# Recognizing a Moraxella DUF4298 protein with an antibody Fv

A tryptophan on a helix of the DUF4298 domain-containing protein from Moraxella meets both chains of the antibody Fv examined here. Around it lie other aromatic rings, a cysteine and several acidic side chains.

Target sequence: MQQKISHYQALYREWLALQADNDKLMANLHRQNAITDELSAFYFNHHGQSDWQRYYEALENGADVDLTTDGEYSVMSQDTLWDMFCDERAFYERLSKFAQNRLHDLNNK

Starting Fv: VH: QVQLVQSGAEVKKPGASVKVSCKASGYTLTSSGMNWVRQAPGQGLEWIGVIYGNRDITWLDQKFKDRVTITVDKSTSTAYMELSSLRSEDTAVYYCARSWNSPFGLEYWGQGTLVTVSS VL: EIVLTQSPATLSLSPGERATLSCRASESLDKSERIIFNWFQQKPGQPPKLLIHATSNLASGVPSRFSGSGSGTDFTLTISSLEPEDFAVYFCQQLSISSATFGGGTKVEIK

All structures and binding effects described here come from computational prediction, with no measurement at the bench. Numbering is sequential along each chain. Antibody residues are marked heavy or light, and unmarked residues belong to the target.

Initially the tryptophan, W82, touches heavy Y52, heavy P103 and light I97. CDR-H2 follows its helix as far as E93, while CDR-L1 and CDR-L2 hold the loop around H46. Each mutant is made from, and compared with, the best design so far, called the incumbent.

## Heavy S102Y and light I35N

Heavy S102Y in CDR-H3 and light I35N in CDR-L1 leave predicted affinity about the same. Where serine only grazed the target, tyrosine hydrogen-bonds to Q49 and E57 and rests against Q53. However, light 35 loses its backbone hydrogen bond to H46, and light N57 its bond to G48. Gains and losses may cancel, and neither mutation is kept.

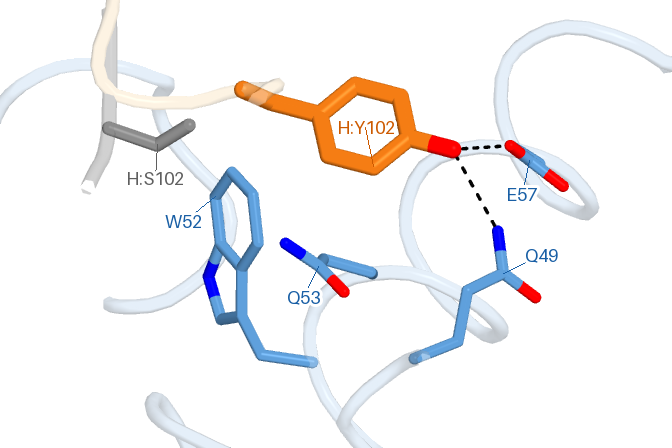
Heavy S102Y near Q49, Q53 and E57, with the old binder overlaid on the new pose, the old side chain gray, the new orange and target residues blue. Throughout, dashed lines are the polar contacts of just the one model drawn; a bond that most other predictions lack is treated as absent in the text.

## Heavy N54Y and heavy F104S

With heavy N54Y in CDR-H2 and heavy F104S in CDR-H3, computed binding holds steady. Asparagine scarcely reached D83, whereas tyrosine hydrogen-bonds to D83 and D87. Neighboring heavy R55 gives up its salt bridge to D83, and the small serine retains little of phenylalanine's contact with Q53. The incumbent stays.

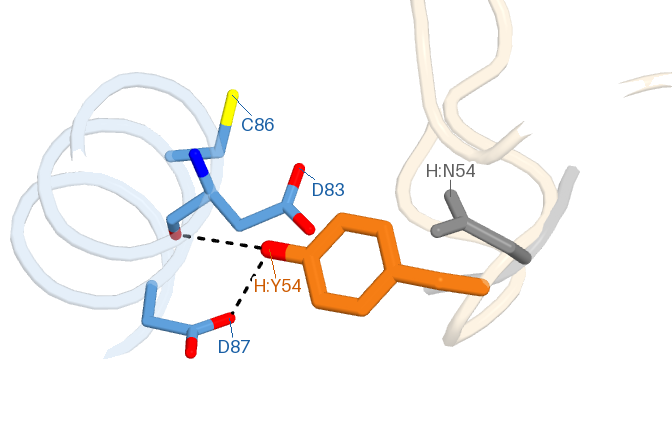
Heavy N54Y beside D83, C86 and D87.

## Light T55S

Light T55S in CDR-L2 is expected neither to help nor to hurt. Serine retains a hydroxyl but loses threonine's hydrogen bond to the H46 backbone, while light I36 gains contact with F44. Threonine remains.

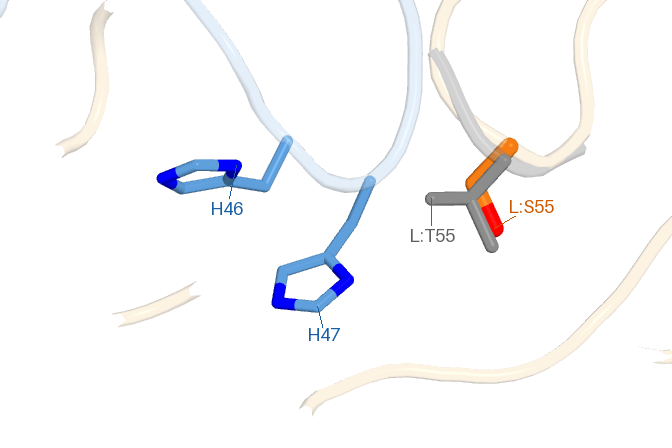
Light T55S beside H46 and H47.

## Heavy S31H and light S98A

Pairing heavy S31H in CDR-H1 with light S98A in CDR-L3 makes little difference to predicted affinity. Histidine still lies against D79 but lacks serine's hydrogen bond. Alanine settles against R89, previously only brushed, and light I35 loses its backbone bond to H46. Neither mutation is adopted.

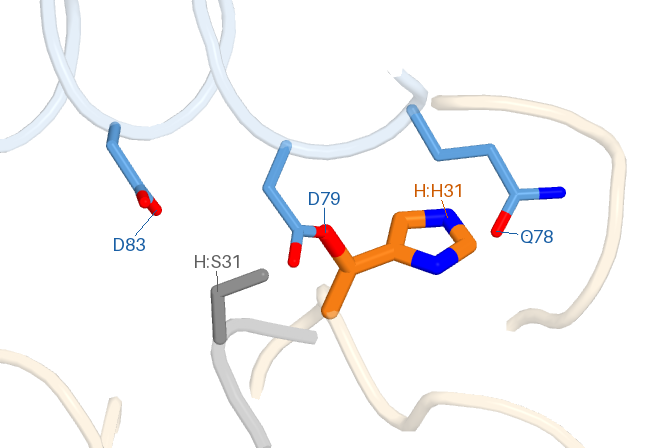
Heavy S31H with Q78, D79 and D83.

## Heavy F104A

Heavy F104A alone leaves computed binding level. Removing the ring ends its contact with Q53, but heavy P103 now touches that glutamine and light S98 meets R89. The ring appears dispensable in this setting, although the incumbent keeps it.

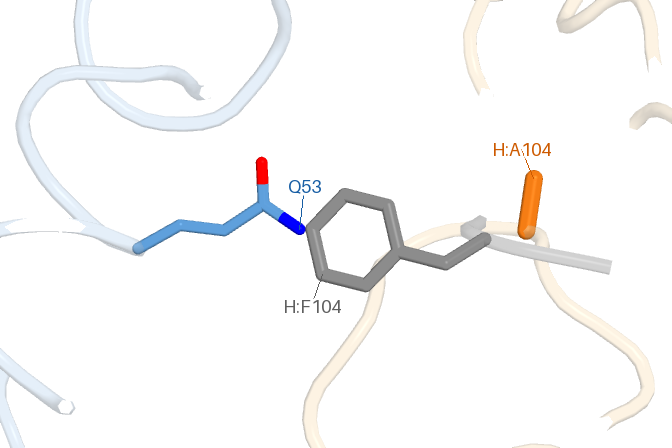
Heavy F104A with Q53.

## Heavy L29F and heavy F104H

After heavy L29F in CDR-H1 and heavy F104H, predicted affinity is essentially unchanged. Neither residue at heavy 29 engages the target steadily. Histidine trades phenylalanine's packing against Q53 for a hydrogen bond, a natural interaction with a glutamine amide, while heavy P103 shifts from W82 to Q53. The pair is set aside.

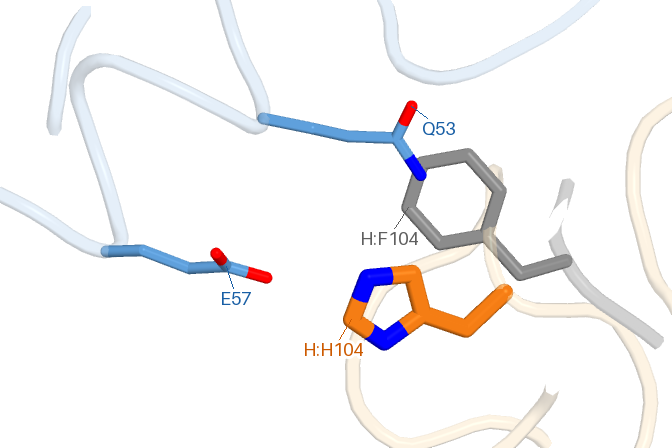
Heavy F104H beside Q53 and E57.

## Heavy R55H and heavy P103W

Together, heavy R55H in CDR-H2 and heavy P103W in CDR-H3 are expected to hurt. Arginine's salt bridges to D83 and D87 become hydrogen bonds from a histidine that is usually uncharged. Tryptophan keeps proline's contacts with Y43 and F44 but loses W82, and heavy I57 leaves C86. Lost charge or added bulk could be responsible, and this mutant cannot separate them. Both mutations are discarded.

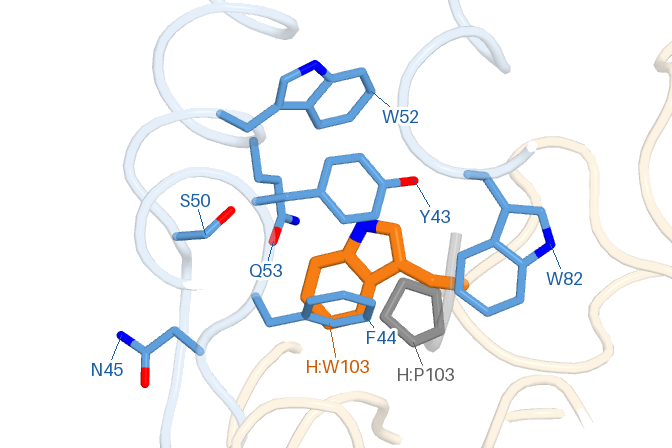
Heavy P103W among target residues including Y43, F44, W52 and W82.

## Heavy S99T and light I97V

With heavy S99T in CDR-H3 and light I97V in CDR-L3, predicted affinity increases. Their own contacts do not explain why: heavy 99 has no stable partner on the target before or after, and valine touches W82, F85, C86 and R89 as isoleucine did.

Elsewhere, heavy Y52 switches from packing against W82 to hydrogen-bonding with it, heavy P103 gains Q53, light I36 gains F44, and heavy S31 releases D79. Small changes in volume may let the loops settle differently, though neither mutation can be credited alone. This mutant becomes the incumbent.

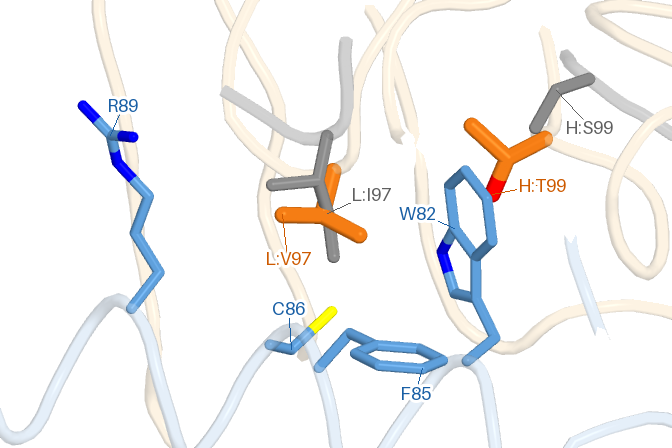
Light I97V and heavy S99T with W82, F85, C86 and R89.

## Heavy L29F and light S96T

Heavy L29F, now combined with light S96T in CDR-L3, has no clear effect on computed binding. Heavy 29 loses a faint contact with Q78, and light 96 only skims W82 as either serine or threonine. Heavy S31 regains its hydrogen bond to D79, but the incumbent stands.

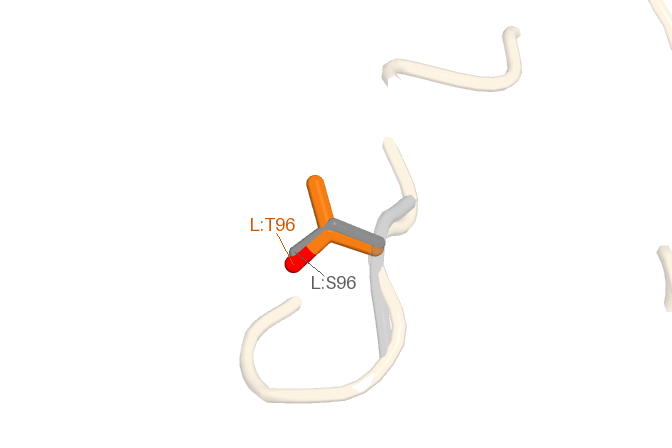
Light S96T, with no target residue near enough to draw.

## Heavy L29Q

Heavy L29Q keeps predicted affinity roughly where it is. Leucine grazed Q78, and the polar glutamine finds no lasting partner. Contacts reshuffle in CDR-H3, where heavy P103 exchanges Q53 for W82. The mutation is not retained.

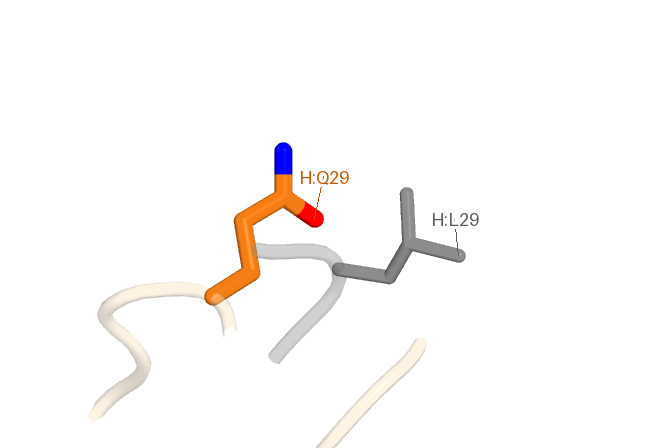
Heavy L29Q, with the old binder overlaid on the new pose and no target residue near enough to draw.

## Heavy L29H

Heavy L29H is expected to be neutral. Histidine, like leucine, just brushes Q78, and other contacts persist. The position's marginal role at the interface probably explains its tolerance of such different side chains. Leucine stays.

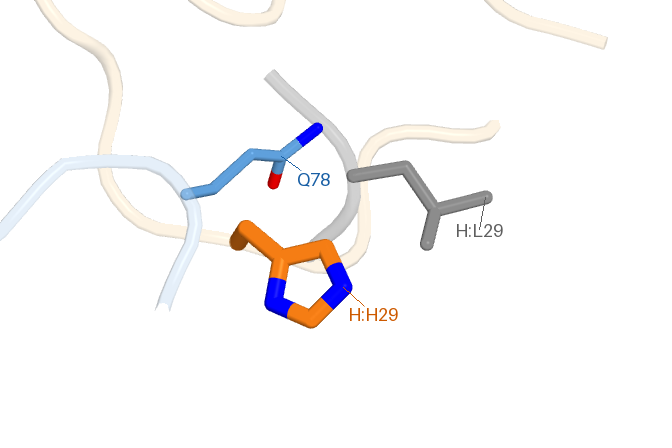
Heavy L29H near Q78, with the old binder overlaid on the new pose.

## Light S98Y

With light S98Y, computed binding hardly moves. In the incumbent, serine both touches and hydrogen-bonds to R89. Tyrosine keeps only the packing, its larger surface perhaps making up for the bond. Serine is retained.

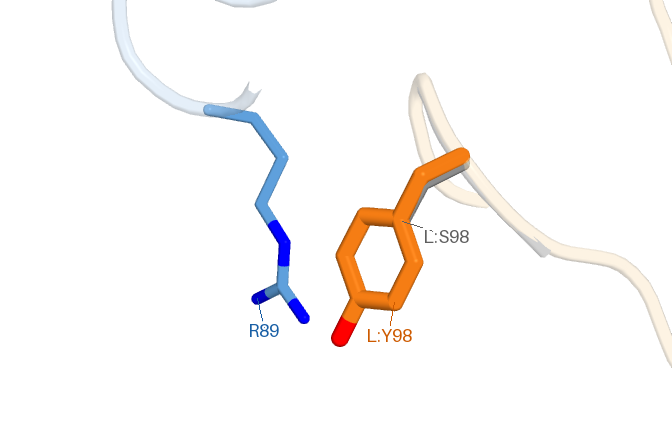
Light S98Y beside R89.

## Heavy W59Y

Heavy W59Y in CDR-H2 decreases predicted affinity. Tryptophan spans C86, R89, A90 and E93 on successive helical turns and hydrogen-bonds to E93. Tyrosine preserves that bond but touches only E93. This single mutation suggests that the breadth of the indole ring matters, so tryptophan stays.

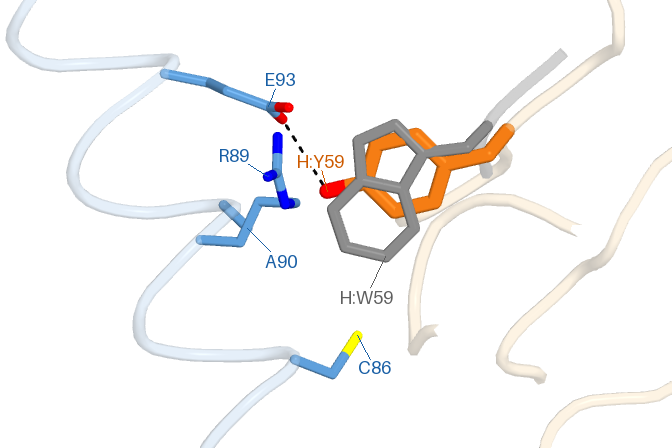
Heavy W59Y with C86, R89, A90 and E93.

## Light L95F

When light L95F is made in CDR-L3, computed binding goes up. Leucine had no steady hold on the target, whereas phenylalanine lies against W82. Light R34 also adds packing against S40. The longer, flat side chain plausibly supplies a nonpolar surface for the indole that leucine could not reach. The mutation joins the incumbent.

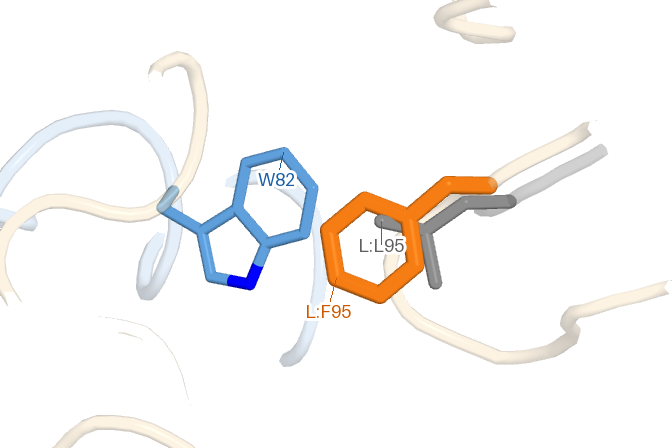
Light L95F beside W82.

## Light S32T and light F95I

Combining light S32T in CDR-L1 with light F95I sends computed binding down. Threonine preserves the backbone hydrogen bond to H46, but isoleucine loses phenylalanine's contact with W82. Heavy N101 also leaves W52 and Q78, and heavy S102 loses its backbone bond to D79. Given the result with leucine, the missing ring is the likelier cause, although threonine may contribute. Neither mutation is kept.

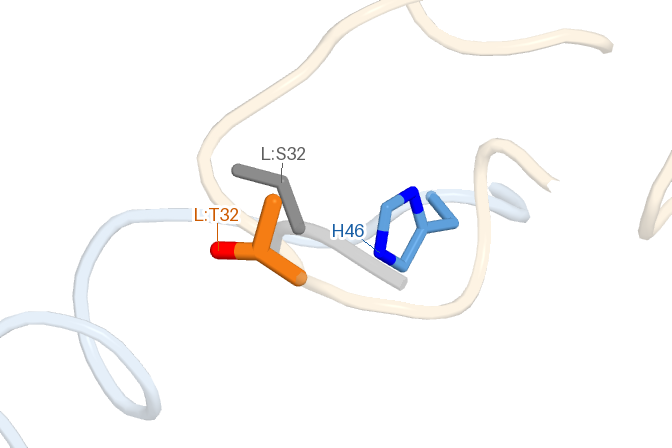
Light S32T beside H46.

## Heavy S32H

Heavy S32H in CDR-H1 brings no appreciable change in predicted affinity. Serine glances off D79, and the larger histidine makes only faint contact with Q78 and D79. The incumbent is unchanged.

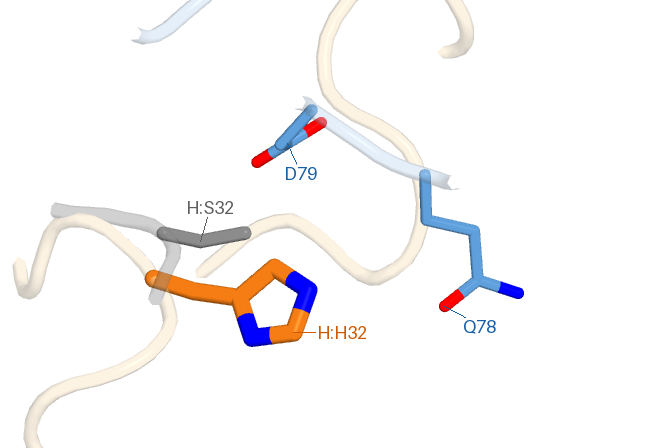
Heavy S32H near Q78 and D79.

## Heavy S99T, light L95F and light I97V together

The best design overall carries heavy S99T, light L95F and light I97V. Its predicted binding is far better than that of the starting Fv, and its interface is modelled with moderate confidence.

Final Fv: VH: QVQLVQSGAEVKKPGASVKVSCKASGYTLTSSGMNWVRQAPGQGLEWIGVIYGNRDITWLDQKFKDRVTITVDKSTSTAYMELSSLRSEDTAVYYCARTWNSPFGLEYWGQGTLVTVSS VL: EIVLTQSPATLSLSPGERATLSCRASESLDKSERIIFNWFQQKPGQPPKLLIHATSNLASGVPSRFSGSGSGTDFTLTISSLEPEDFAVYFCQQFSVSSATFGGGTKVEIK

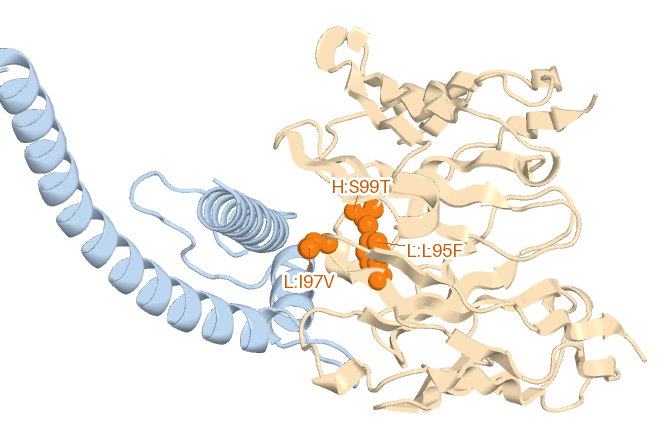
The final complex, with the target pale blue, the binder pale orange and side chains that differ from the start as orange spheres.

## What this target wants

The predictions favor broad coverage of the helix from W82 to E93. The clearest preferences are phenylalanine at light 95, against W82, and tryptophan at heavy 59, reaching from C86 to E93. Heavy Y52, heavy I57 and light V97 line the same helix, with the valine favored in combination with heavy T99.

Around this core, the best model matches acids with arginines: heavy R55 meets D83 and D87, and light R34 meets D37 and E88. Light S32, light E33 and light T55 hydrogen-bond to H46, while compact heavy P103 fits against Y43, W52 and Q53. These roles rest mainly on modelled contacts rather than isolated mutations.

The predictions argue against shrinking heavy 59 to tyrosine, placing leucine or isoleucine at light 95, or combining heavy R55H with heavy P103W. They are largely indifferent to the substitutions tried at heavy 29, heavy 32, heavy 104 and light 98, and they show no net reward for the new hydrogen bonds from tyrosine at heavy 54 or heavy 102 when other contacts are lost alongside.